# Fitting a nanobody to a glycine-rich surface on a DUF7659 protein

How does a binder grip a surface with few side chains to hold? This site on a DUF7659 family protein from Staphylococcus epidermidis centres on a glycine-rich strand and turn, flanked by phenylalanines and helices. Much of what it offers is backbone.

Target sequence: MEKTIAEMKERHREEINNLPMAFAFNNKQLQEGLEKLSASKDEVVGIGAGGFMKKEDVHLLNDTLLRHEKELKLLKNN

Starting nanobody: QVQLVETGGGLVQAGGSLRLSCAASGRSISIYFMAWFRQAPGTEREFVALINWYGRTFYADSVKGRFVISRDNDKNMAYLQMNSLKSEDTAIYYCGAESLNVGPFQGPTEAMAYWGQGTQVTVSS

A model of the two together, with the target as the first chain:
């Protein structure tokens, strides 16, 4: 576990950025995102702000966010 | 629940710069996507830039390399630095906010739960 909040946030950012997500703000970006995820539109869910991911992968986002919350609380209490 | 107020708009000559600010209140924006959209008369509101809560940024092609979105979670602020302004950038600029949420995907045009009232940017040639 990192010694500073700044170091931990950098790792957390990288882990979020590596999740299987896409963002689209027009139809071209939507098609590009669906290709990136190897998905059809009916296989994805929204995650806010034009973001989407495959329904089968949503657990990766939820599990990562929960772990990040726990790690940050532990570091702050240390 | 989140209130957004934009400032920093005004009249500027082409080639100039402006920095827009978006002050949020009601809740911390630390877990929100923050975005800027704009609307010129007779057009639909269009995406300009978005920043996630960890700082990853997304831009419309028309503004890449000229505009920079940023955030300061401690001050509950988002910003849009606009450089090399063109007359085509003339619009009302809106700050938007959206929390992370899992639900039906609504398509690319439905982006934000909260909007500010907008600030006018006018670029003279």
């Amino acid at each position: 576990m990192e010694k500073t909040i700044a170091e931990m946030k950098e790792r957390h950012r990288e882990e979020i950025n590596n999740l299987p997500m896409a963002f689209a703000f027009n139809n071209k970006q939507l098609q590009e995102g669906l290709e990136k995820l190897s998905a059809s539109k009916d296989e994805v869910v929204g995650i806010g702000a034009g973001g989407f991911m495959k329904k089968e992968d949503v657990h990766l986002l939820n599990d990562t966010l929960l772990r990040h919350e726990k790690e940050l609380k532990l570091l702050k209490n240390n | 629940q989140v209130q957004l107020v934009e400032t920093g708009g005004g009249l500027v000559q082409a080639g100039g710069s402006l920095r827009l600010s978006c002050a949020a209140s009601g809740r911390s924006i630390s877990i929100y996507f923050m975005a800027w959209f704009r609307q010129a008369p007779g057009t639909e509101r269009e995406f300009v830039a978005l920043i996630n809560w960890y700082g990853r940024t997304f831009y419309a092609d028309s503004v890449k390399g000229r505009f920079v979105i940023s955030r300061d979670n401690d001050k509950n602020m988002a910003y849009l630095q606009m450089n090399s302004l063109k007359s085509e950038d003339t619009a009302i600029y809106y700050c938007g906010a959206e929390s992370l949420n899992v639900g039906p995907f609504q398509g690319p045009t439905e982006a934000m739960a909260y909007w500010g009232q907008g600030t006018q940017v006018t670029v003279s040639s």

All structures and binding effects described here are computed, not measured. Residues are numbered sequentially along each chain, without an antibody scheme. Each variant is made from, and compared with, the best design so far, called the working design.

## Around the target's phenylalanines

Per the model, F33L in CDR1 probably lowers affinity sharply. The binder's F33 lies against target F23, G48 and A49, and with leucine the nanobody cannot be placed reliably. A flat ring may cover this shallow patch in a way that a branched side chain cannot, so F33 stays.

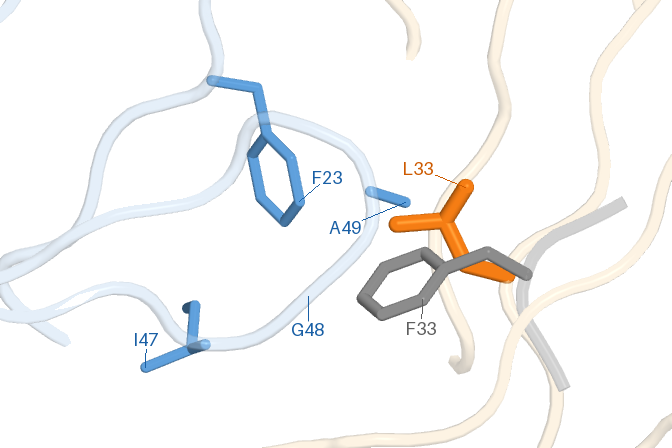
F33L beside target F23, I47, G48 and A49, with the old side chain gray, the new one orange and target residues blue. These views use one predicted model apiece and draw its polar contacts as dashes; the description keeps to bonds found in a majority of the models.

With N52L in CDR2 and F105Y in CDR3, the predicted interaction is reinforced. Binder N52 only grazes target N17, whereas leucine gives target F23 a nonpolar partner. Tyrosine keeps the old ring's contacts, including target L30 and F52, and adds K41. Either replacement could be responsible, and both enter the working design.

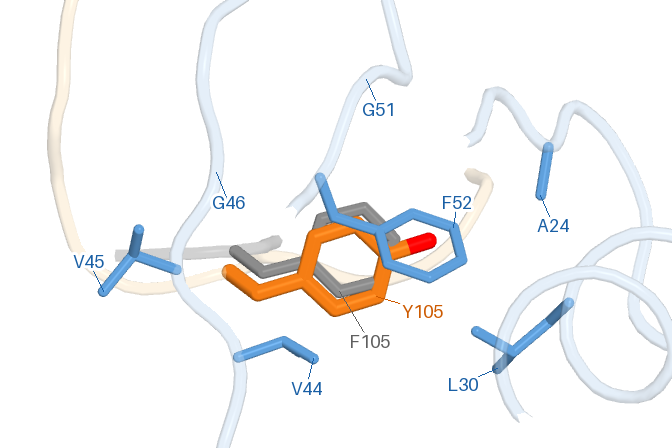
F105Y among target L30, V44, V45, G46 and F52.

Together, F58H, P108A and A111S are predicted to strengthen binding. Histidine keeps target F23 and also reaches F25, while alanine holds target F25 but gives up N26. Serine turns a glancing contact into a hydrogen bond to the backbone of target A49. Although binder E98 and N101 each lose a hydrogen bond, the trade appears favorable, and all three replacements are carried forward.

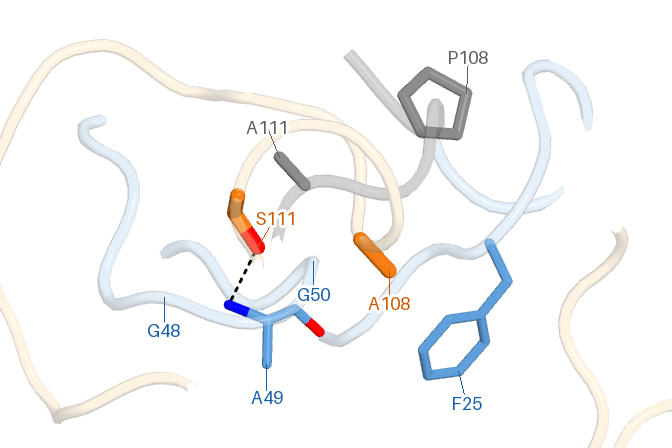
P108A and A111S near target F25, G48, A49 and G50, with the old binder laid onto the new pose.

After F33Q, N101L and Y105W, modelled binding deteriorates severely. Glutamine keeps target A49 but loses F23 and G48, and leucine no longer pairs with the backbone of target I47. Tryptophan hydrogen-bonds to the backbone of target G50 but leaves L30. Any of these losses could matter, and none of the replacements is kept.

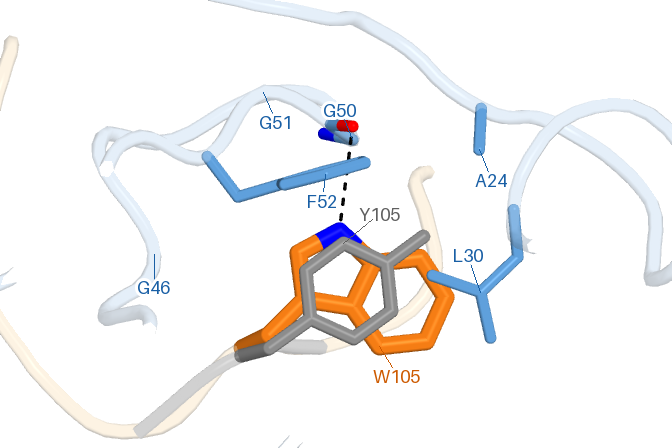
Y105W among target A24, L30, G46, G50, G51 and F52.

## The helical flank and the central turn

The R56K variant roughly matches the working design in predicted affinity. Arginine sits near the like-charged target K36, while lysine hydrogen-bonds to target N17. That looks helpful, but a polar contact may do little more than replace bonds to water. R56 remains.

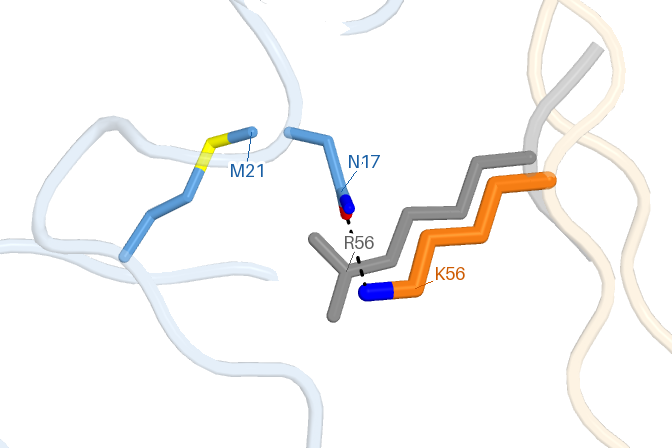
R56K beside target N17 and M21.

With L52P and S111G, the nanobody is expected to bind about as tightly as the working design. Proline gives up leucine's contact with target F23, apparently at little net cost. Glycine still hydrogen-bonds to target A49, using its own backbone, so the serine hydroxyl may be dispensable. The pair is not adopted.

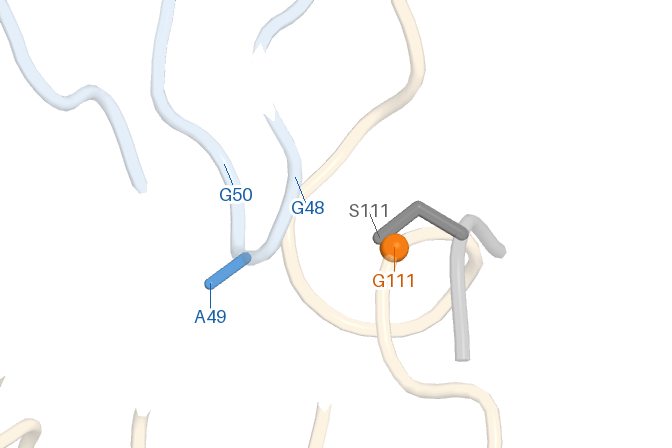
S111G beside target G48, A49 and G50.

Per the model, E98D with G107D probably lowers affinity. The shorter acid at binder position 98 goes from brushing target A49 to touching it closely and bonding to its backbone. Binder G107 skims target G50, but D107 finds no steady partner. An unpaired charge or lost glycine flexibility could outweigh the new bond, and both replacements are dropped.

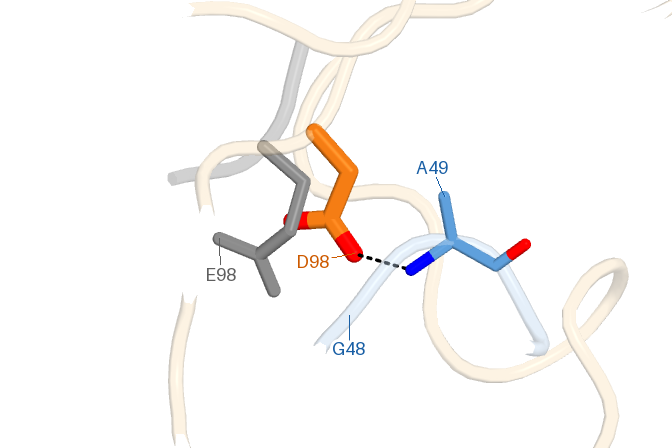
E98D beside target G48 and A49.

Due to Y54R, P104S and G107Y, the computed interaction is undermined. Arginine keeps target R13 and I16 and adds H12, but loses tyrosine's hydrogen bond to N17 and brings a positive charge near R13. The other two positions make only glancing contacts before and after, while binder Y105 loses target G46. The working design stands.

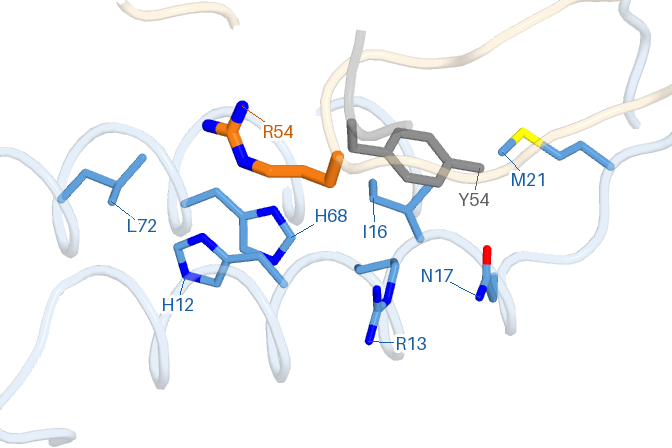
Y54R with target H12, R13, I16, N17 and M21.

Y54F with A108V is predicted to weaken binding greatly. Without its hydroxyl, the ring still touches target N17 but cannot hydrogen-bond to it, and it leaves R13 and I16. Valine keeps target F25 and adds A49, yet binder L50 and Y105 lose target F23 and L30 respectively. The missing hydroxyl or the branched valine may shift the whole fit, and neither replacement is retained.

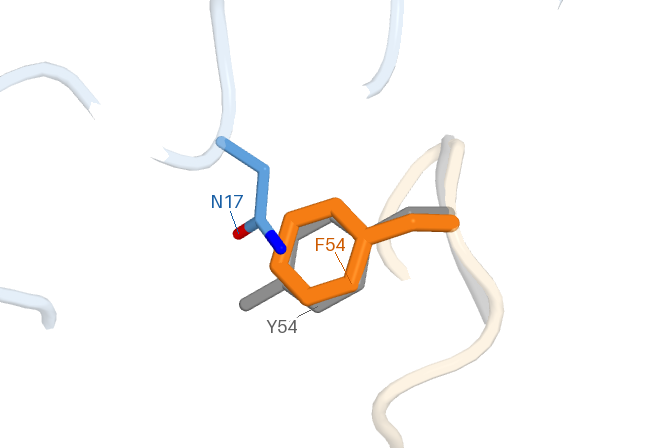
Y54F beside target N17, with the old binder laid onto the new pose.

After W53F alone, modelled binding deteriorates. Phenylalanine settles against target L65, which tryptophan hardly reaches, so the contacts do not explain the result. The binder keeps W53.

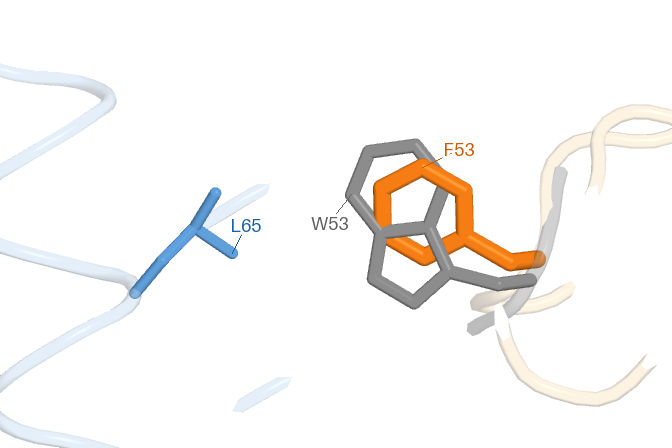
W53F beside target L65.

## The hydrophobic patches beside the strand

In the variant combining W53F and A108P, predicted affinity falls far below that of the working design. Phenylalanine again meets target L65, and proline, like alanine, touches target F25, but binder Y105 loses target L30 and G46. The drop exceeds that for W53F alone, suggesting that restoring the rigid proline constrains CDR3 unfavorably here. The variant is set aside.

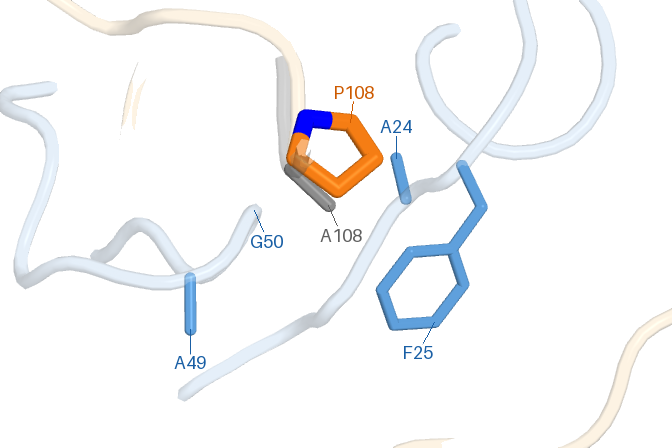
A108P near target A24, F25, A49 and G50.

L50W with Y105D gives what is expected to be a far looser binder. Binder L50 normally nestles among target F23, F25 and A49, and Y105 covers target L30, G46, G50 and F52. No dependable complex emerges for the variant. Crowding at the first patch and charge at the second are both plausible causes, so L50 and Y105 stay.

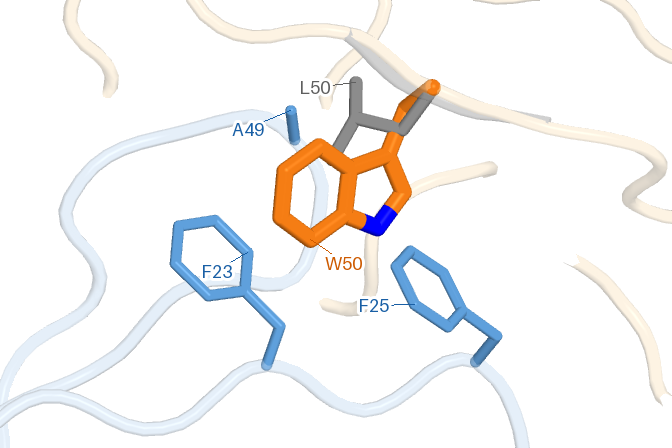
L50W near target F23, F25 and A49, with the variant laid onto the earlier design's pose.

Per the model, L100F, N101Q and S111F together probably reduce affinity steeply. Binder position 100 still touches target I47, L61 and L65, and position 101 keeps its backbone bond. F111 reaches target F25 but forfeits the hydrogen bond to A49, while binder L50 loses target A49 and binder H58 loses target F25. Despite new contacts elsewhere, bulk at 111 may disturb the central packing. None is kept.

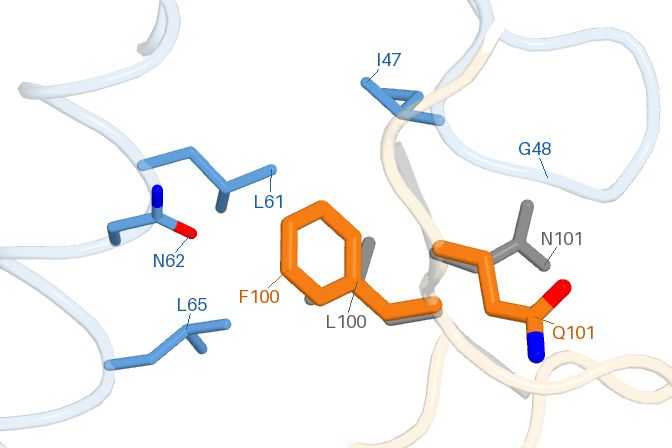
L100F and N101Q among target I47, G48, L61, N62 and L65.

## Along the strand backbone

Thanks to E98V, the predicted interaction is reinforced. Glutamate only brushes target G48 and A49, whereas valine rests on A49. Binder A108 and S111 gain contacts with target A49 and G48 respectively, although binder L100 loses target I47. A compact nonpolar group probably suits this uncharged turn better than a carboxylate, which is costly to strip of water. V98 joins the working design.

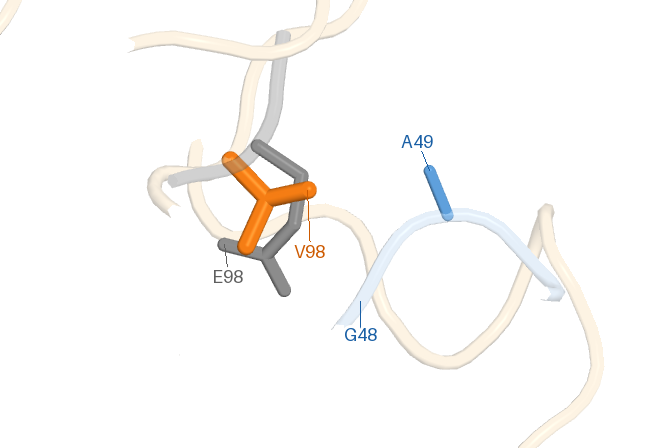
E98V beside target G48 and A49.

N101F, G103N and Q106N are predicted to weaken binding drastically. In the working design, binder N101 and G103 pair backbone to backbone with target I47 and G46, while binder Q106 merely skims target G50. The variant has no trustworthy placement, so disruption of that pairing is only a guess. All three are discarded.

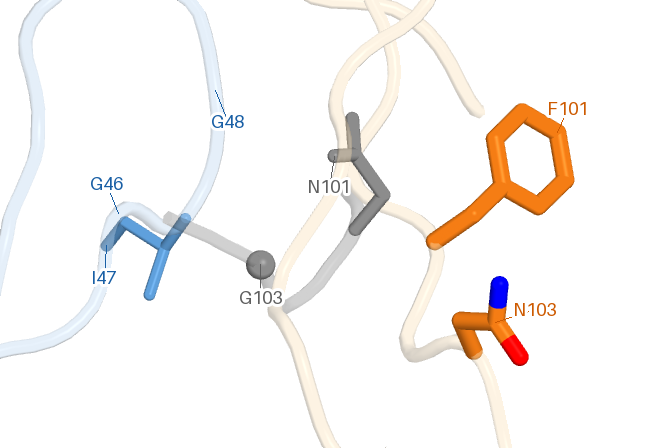
N101F and G103N near target G46, I47 and G48, with the variant laid onto the earlier design's pose.

After N101S, computed binding remains comparable. Serine preserves the main-chain hydrogen bond to target I47, which suggests that the backbone matters more here than asparagine's amide. With no clear gain, N101 stays.

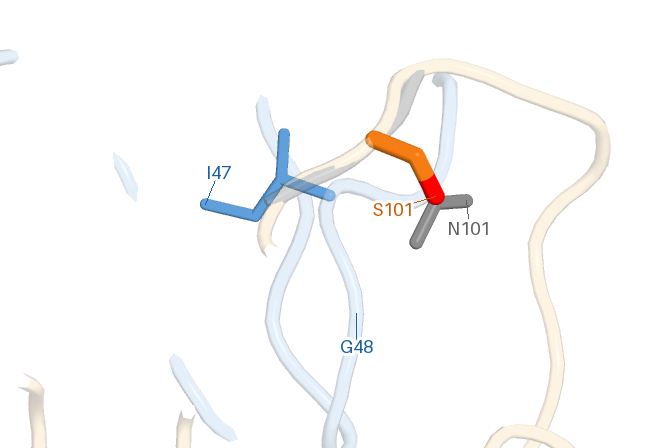
N101S beside target I47 and G48.

For the variant carrying G103R and S111R, predicted affinity is much lower than for the working design. Binder R103 still pairs with target G46, but R111 loses serine's contact with target G48 and its bond to A49. Binder Y105 shifts along the strand, and Y54 loses its bond to target N17. The long, charged side chains may fit poorly so close to the target's backbone, and neither is adopted.

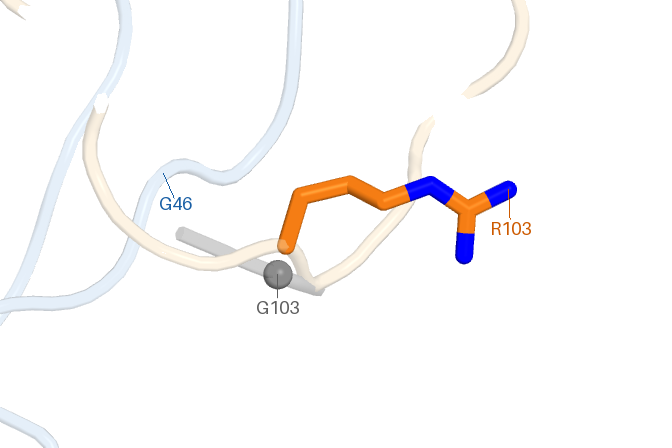
G103R beside target G46.

## The interface as a whole

The best design carries N52L, F58H, E98V, F105Y, P108A and A111S. It is predicted to bind far better than the starting nanobody, with a confidently modelled interface.

Final sequence: QVQLVETGGGLVQAGGSLRLSCAASGRSISIYFMAWFRQAPGTEREFVALILWYGRTHYADSVKGRFVISRDNDKNMAYLQMNSLKSEDTAIYYCGAVSLNVGPYQGATESMAYWGQGTQVTVSS

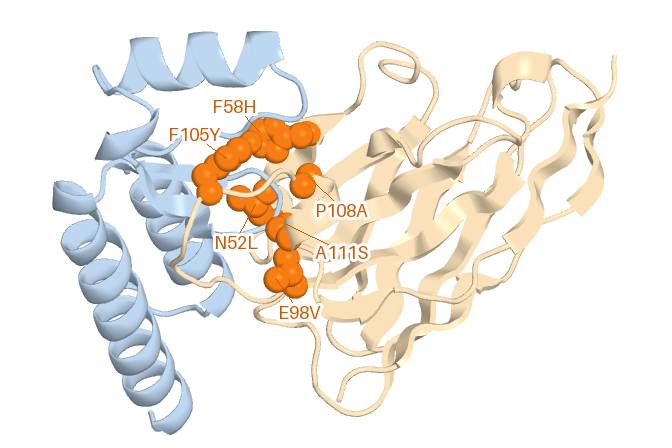
The whole final complex, with the target pale blue, the binder pale orange and side chains that differ from the start as orange spheres.

The predictions favor a binder that meets backbone with backbone and surrounds that pairing with close nonpolar packing. Binder positions 101 and 103 pair with target I47 and G46, and either asparagine or serine serves at 101. Beside them, binder L100 covers target L61 and L65, binder V102 covers target V45 and V58, and binder Y105 lays its ring against target L30 and F52.

Around target G48 and A49, the preference is for compact, uncharged binder residues: valine at 98, alanine at 108, and serine or perhaps glycine at 111. The patch formed by target F23 and F25 is best served by an aromatic ring at binder position 33, supported by binder F47, L50, L52 and H58. On the helical flank, the predictions favor keeping binder W53 and Y54, whose ring and hydroxyl suit the mixed surface of target R13, I16 and N17.

They disfavor removing the ring at binder position 33 or shrinking the one at 53. Bulk at 50 or 111, side chains at 103, acids at 105 or 107, and proline or valine at 108 also look best avoided, though those warnings come from variants with several replacements at once.